Editing a minibinder against a Eubacteriales phosphohydrolase

Target phosphohydrolase sequence: MQSNEMIDQITWKMVDHDRGSAKRIQHFLKVHRFAQLIGRGEGLDAHTQLVLECAALVHDIAIGPCKAKYGRCTGTLQEQEGPAYARDLLAEFQLPQADVDRIGYLVAHHHSYDNIQGMDYQILVEADFLVNFHEDKMEKETVQETMNRIFRTETGKRLCRTMFDLDQ

Starting binder sequence: QDFLAFLSPETRRRIRAIIKLFRFMARRWNGLDDDDDDDDDDDDIDDEELFSRAPDRSRRRFLSMLAEELRRSQ

A model of the two together, with the target as the first chain:
């Protein structure tokens, strides 16, 4: 199966998974496109690029089910339950087990910023911030400070500076 | 807030930005930012409560960022 065909199929499964939440559907579509663009701009190999794009699409997979089951979805619940939801959605795509495990790890930890390991994790975090900066109407100085402390890729920084009209 | 009055305007702006970044991170961790209720009263959760709910590693990262910024102001 071609990578873009697989990405489209995963996208549709996530759209169905988040039925009823236009906000969550728009969110993961935007995160995926930014992650895809940053990954290409950074020259990721095809394998890392695929892992990144899959993770971007499914990174919030636990929110809907956890809200239905527990009334809320905390970072602890995402760590505990997110990998299983991601594994179940991805089961039909015949991905190597190591890739499914890595995607599950990214789902569990994508909102943790204190020990980012690997370009897939770094780019997912940057893409997610780019979307959240706008959706949460973050002030320009906070965007600048977040970029300075958390962003590491030149492509992600270029997007951030351009989107939010930063001088640095 | 009285502590901030002793700092330069530039340092105060950076510290406020760091605090807002931490509020964002902590709100996401607690599941407070994920729905259509943009005008929800959840925006009124005070900083002390939000800080106490964050994981230990996130609190340590935040305090480290503040300490570094304060050292740069000397």
């Amino acid at each position: 199966m071609q990578s873009n065909e697989m990405i489209d199929q995963i996208t549709w499964k996530m759209v169905d998974h988040d039925r009823g939440s236009a906000k969550r559907i728009q969110h993961f579509l935007k995160v995926h496109r930014f992650a895809q663009l940053i990954g290409r701009g950074e020259g990721l190999d095809a394998h890392t690029q695929l892992v990144l794009e899959c993770a971007a699409l499914v990174h919030d997979i636990a929110i809907g089910p956890c809200k239905a089951k527990y009334g809320r979805c905390t970072g602890t619940l995402q760590e505990q339950e997110g990998p299983a939801y991601a594994r179940d959605l991805l089961a039909e795509f015949q991905l190597p087990q190591a890739d499914v495990d890595r995607i599950g790890y990214l789902v569990a930890h994508h909102h943790s910023y204190d020990n980012i390991q690997g370009m897939d994790y770094q780019i997912l975090v940057e893409a997610d911030f780019l979307v959240n900066f706008h959706e949460d109407k973050m002030e320009k100085e906070t965007v600048q400070e977040t970029m300075n402390r958390i962003f590491r890729t030149e492509t992600g920084k270029r997007l951030c500076r351009t989107m939010f009209d930063l001088d640095q | 807030q009285d502590f901030l009055a002793f700092l330069s305007p530039e340092t105060r702006r950076r510290i406020r930005a760091i605090i807002k970044l931490f509020r964002f991170m902590a709100r996401r961790w607690n599941g407070l930012d994920d729905d259509d209720d943009d005008d929800d009263d959840d925006d009124d959760i005070d900083d002390e409560e939000l800080f106490s709910r964050a994981p230990d590693r996130s609190r340590r990262r935040f305090l480290s960022m503040l300490a570094e910024e304060l050292r740069r102001s000397q």

The binder's first and third helices lay against a largely helical site. There the target offered hydrophobic side chains (Y113, F129, M138) among acidic ones (D114, D136, E141, E145) and the basic R149. All structures and effects on binding came from a computer model's assessment of the interface, not from measurement.

1. With M25E/R28E/N30D, predicted association deteriorated sharply, and the model could not place the binder reliably. In the first helix, binder M25 had packed against target Y113, R28 had paired with target D128, and N30 had grazed target T74. Adding acids beside an acidic surface plausibly caused repulsion, though no edit could be blamed individually.

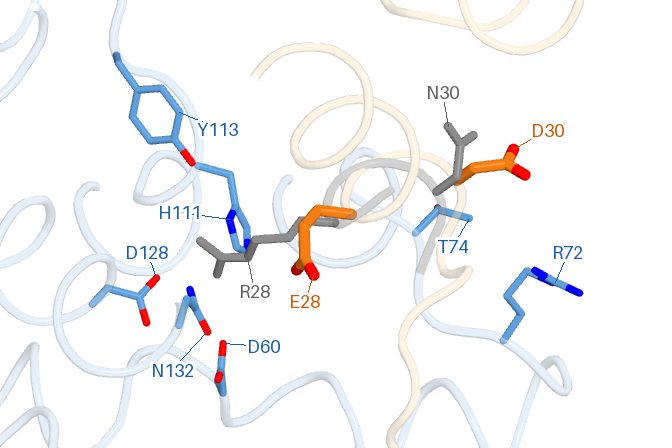
R28E and N30D with target T74, H111 and D128, showing old side chains in gray, new ones in orange and target residues in blue. Each close-up shows one of several predicted models, with close polar atoms joined by dashes; the text counts only contacts that most of the models share.

2. According to the model, R28K/R57H likely enhanced binding, and it became the best design so far. Binder K28 traded the salt bridge with target D128 for packing on H111. In the third helix, H57 lay against target S112 and D114, giving up arginine's bridges to E79 and D114, while binder R60 picked up D114. The shorter side chains may have fitted better, but their contributions were inseparable.

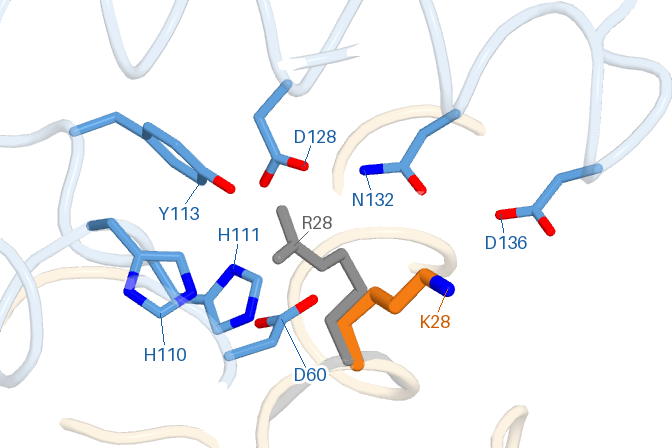
R28K with target H111, D128 and D136.

3. Under M65F, the predicted interaction was essentially unaffected, and the edit was not kept. This third-helix position retained its packing and backbone hydrogen bond with target R149, and the ring also reached I150. The extra hydrophobic contact brought no evident benefit here.

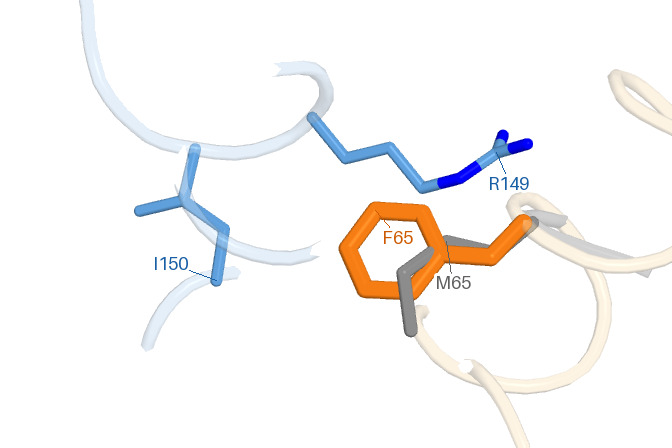
M65F with target R149 and I150.

4. Predicted affinity for D33Q stayed about the same, so D33 remained. This binder loop aspartate had sat near the like-charged target D136, which glutamine only brushed. Any repulsion was probably minor.

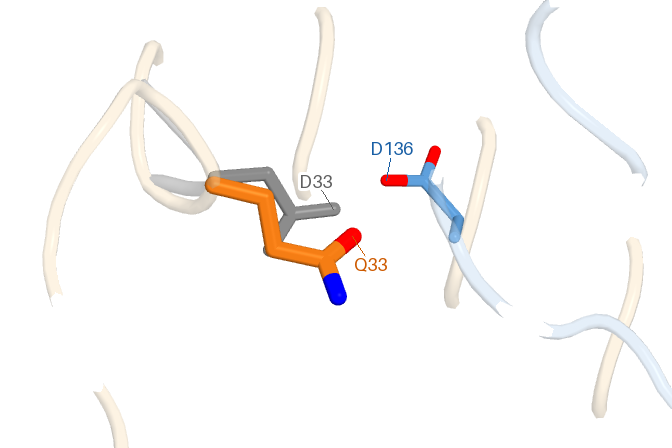
D33Q with target D136.

5. With I18A, modelled association deteriorated, and the edit was dropped. In the first helix, isoleucine had packed against target R149, which alanine scarcely reached. Binder W29 also lost contact with target E79, suggesting that a bulky side chain at 18 helped seat the whole helix.

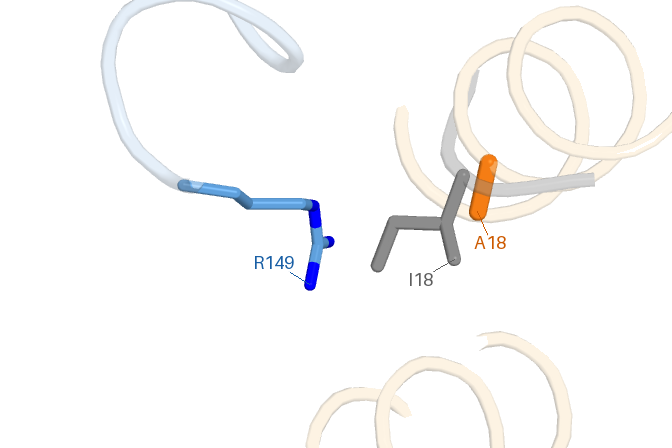
I18A with target R149.

6. The model indicated that I18D/R60H greatly diminished binding, and it was discarded. Binder D18 formed a salt bridge with target R149 in place of hydrophobic packing, but binder E68 lost its own bridge to that arginine. Binder H60 did not keep the bridge to target D114. One new charge pair apparently could not repay these losses.

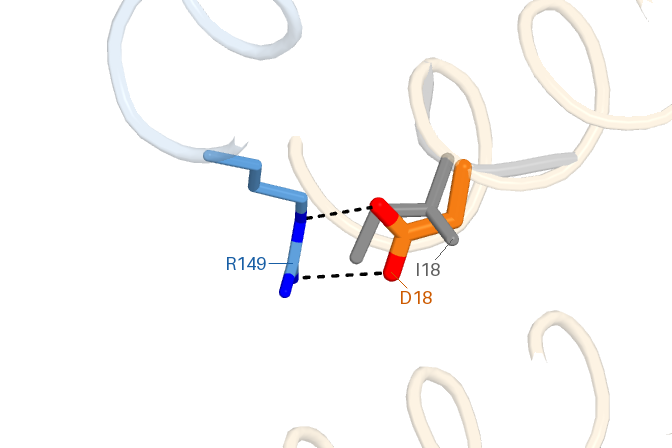
I18D with target R149.

7. Under L32E/H57K, interaction was predicted to be disfavoured, and neither edit was kept. Binder loop position 32 only grazed target R72, before and after. Binder K57 still touched target D114 but lost S112. The compact histidine ring may have suited this spot better, although the added glutamate could also have mattered.

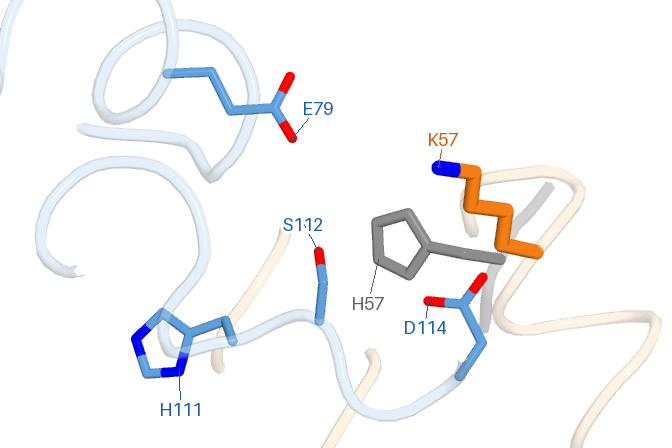
H57K with target S112 and D114.

8. Predicted affinity for R72E was about unchanged, and it was not adopted. Binder R72, late in the third helix, had lain near the like-charged target R149. Glutamate removed that pairing but found no lasting partner, suggesting a peripheral position.

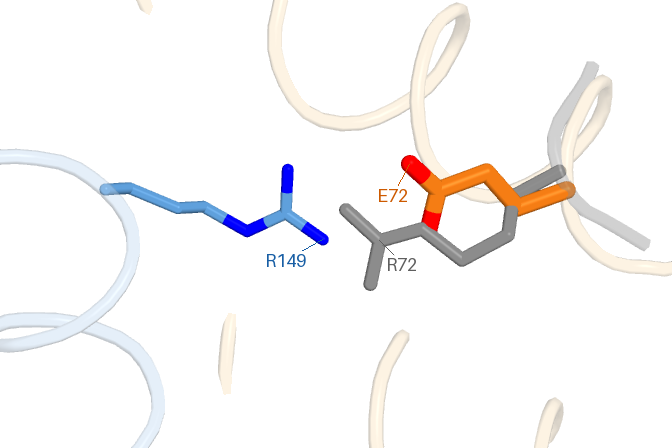
Binder edit R72E with target R149.

9. With K20R/K28M/R60F, computed association weakened, so the variant was set aside. Binder R20 kept lysine's contacts with target E139 and T142, and M28 still packed on target H111. Binder F60, however, lost the bridge to target D114. Removing positive charge at 28 and 60, near target acids, was a plausible cause.

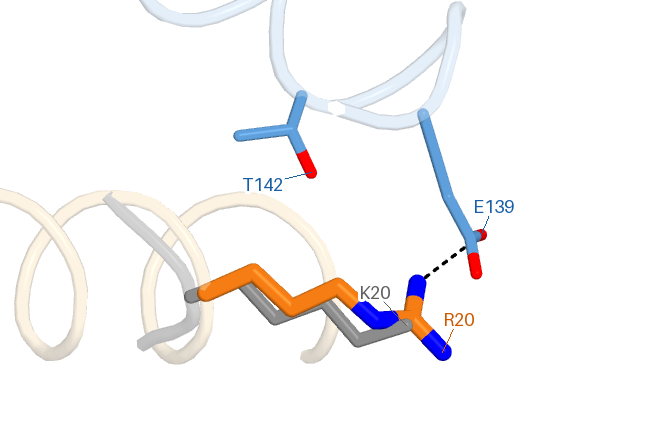
K20R with target E139 and T142.

10. By the model's account, I18A/R61N greatly diminished binding, and it was rejected. Binder A18 lost its packing on target R149, and N61, in the third helix, lost arginine's hydrogen bond to that residue's backbone. Neither made steady contact. Since I18A alone had cost less, the short, polar asparagine probably added to the damage.

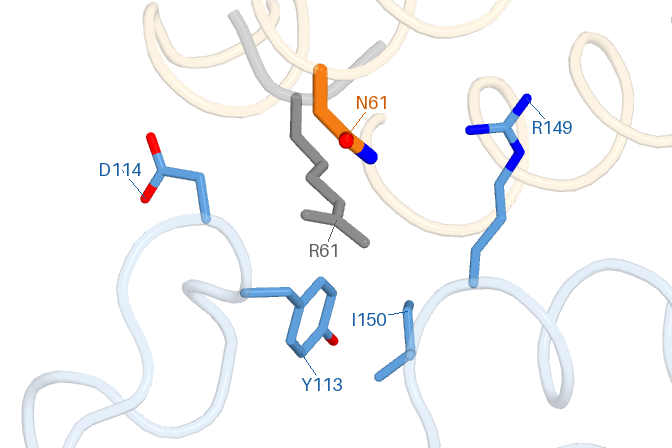
R61N with target Y113, D114, R149 and I150.

11. Under R61L, interaction was predicted to be favoured, making this the best design so far. Leucine also gave up the hydrogen bond to the backbone of target R149, but it packed against target Y113 and D114. That bond was evidently dispensable when a nonpolar side chain filled the space, as asparagine had not.

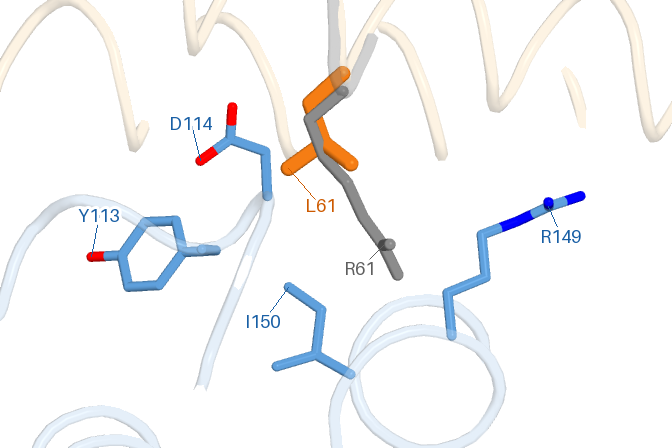
R61L with target Y113, D114, R149 and I150.

12. Predicted affinity for F24L/D37M went down, and both edits were dropped. In the first helix, binder F24 had packed against target F129, N132, D136 and M138, whereas leucine reached only D136 and M138. Binder loop position 37 had no steady contact either way, so uncompensated loss of the ring's packing was the likelier cause.

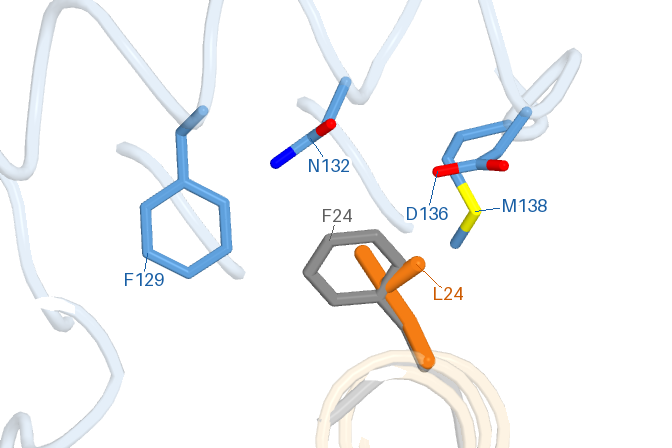
F24L with target F129, N132, D136 and M138.

13. With K20S/N30L/M65F, modelled association improved, and this became the best design so far. Binder S20 kept contact with target T142 but lost the bridge to E139. Binder L30 gave up a backbone hydrogen bond to target R72 and only skimmed R72 and T74. Binder F65 again reached target I150. M65F alone had been neutral in an earlier background, and the contacts did not clearly explain this gain.

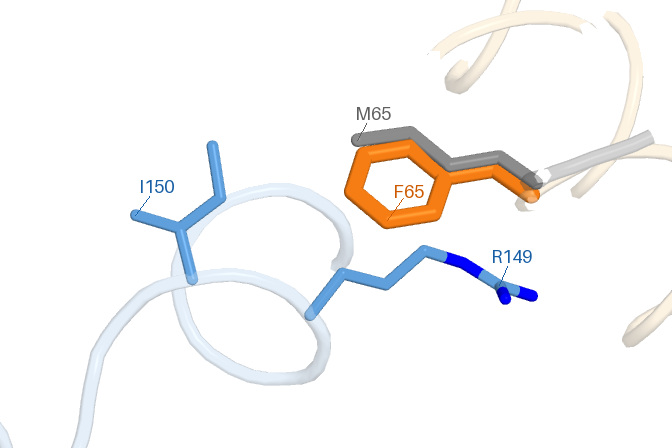
M65F with target R149 and I150.

14. The model suggested that R59Q had no appreciable effect on binding, and it was not retained. Neither side chain at this third-helix position made lasting contact with the target, so its charge probably mattered little.

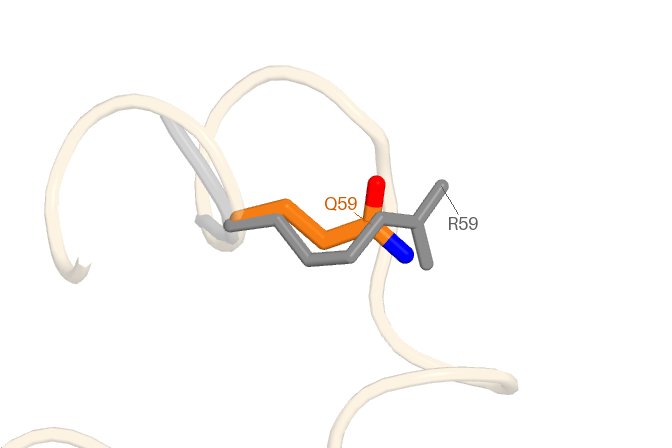
R59Q, with no target residue close enough to be drawn.

15. Under F3W/R14K/D37V, the predicted interaction was about the same, and the edits were left behind. Binder position 3 stayed off the interface, and V37 just brushed target G71 and R72. In the first helix, K14 packed on target E145, which arginine had only grazed, while binder I18 lost that contact, perhaps an even exchange.

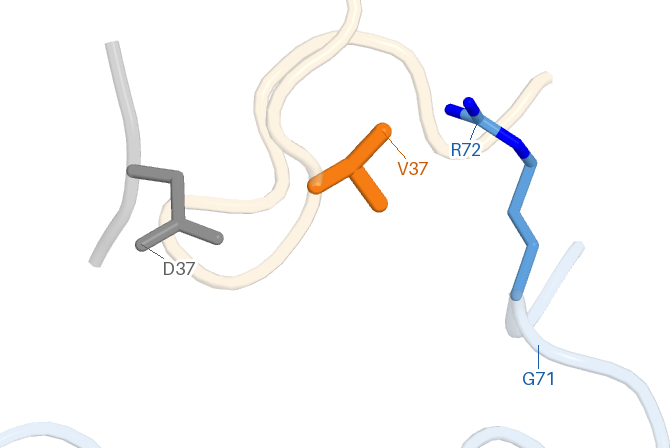
D37V with target G71 and R72, the old binder laid onto the new pose.

16. Predicted affinity for F24H/E68D held roughly level, and neither edit was carried forward. Like leucine, binder H24 lost target F129 and N132, but it added a hydrogen bond to D136, which may have compensated. In the third helix, the shorter D68 lost the salt bridge to target R149 without an evident overall cost.

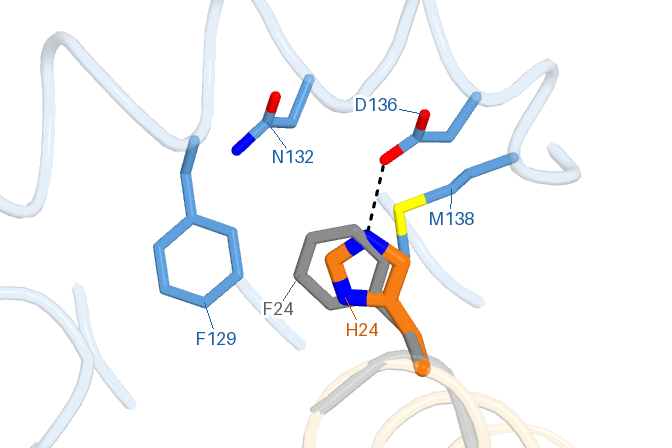
F24H with target F129, N132, D136 and M138.

The best design overall was variant 13, carrying K20S/R28K/N30L/R57H/R61L/M65F. It was predicted to bind far better than the starting design, with a confidently modelled interface.

Final binder sequence: QDFLAFLSPETRRRIRAIISLFRFMARKWLGLDDDDDDDDDDDDIDDEELFSRAPDHSRRLFLSFLAEELRRSQ

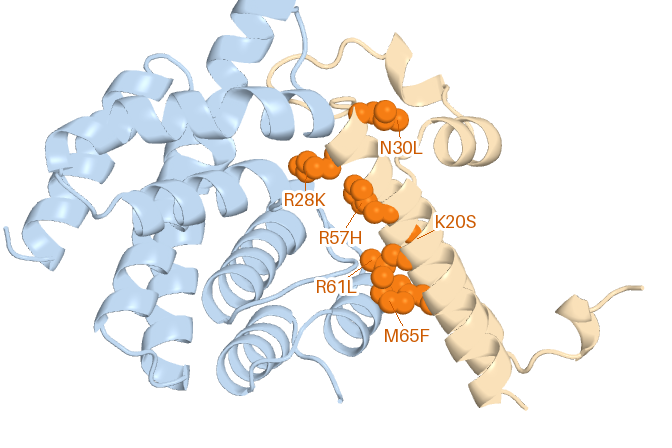
The final complex, with the target in pale blue, the binder in pale orange and side chains that differ from the start as orange spheres.

For this target, the predictions favoured close packing from both helices. The clearest single-edit evidence supported a bulky hydrophobic residue at binder 18, near target E145 and R149, and leucine at 61, against target Y113 and D114. Position 24 suited a ring, either phenylalanine reaching target F129 or histidine bonding to D136. Binder L21, M25 and W29 supplied further packing, though none was tested alone, and 65 accepted methionine or phenylalanine.

Evidence from combined edits favoured binder K28 by target H111 and D136, H57 by target S112, and R60 paired with target D114, with S20 and L30 part of an improved combination. The predictions argued against shrinking residue 18, placing asparagine at 61, or adding acids together at 25, 28 and 30. Removing like-charge neighbours at binder 33 and 72 offered little, and a new salt bridge was no guarantee of stronger predicted binding.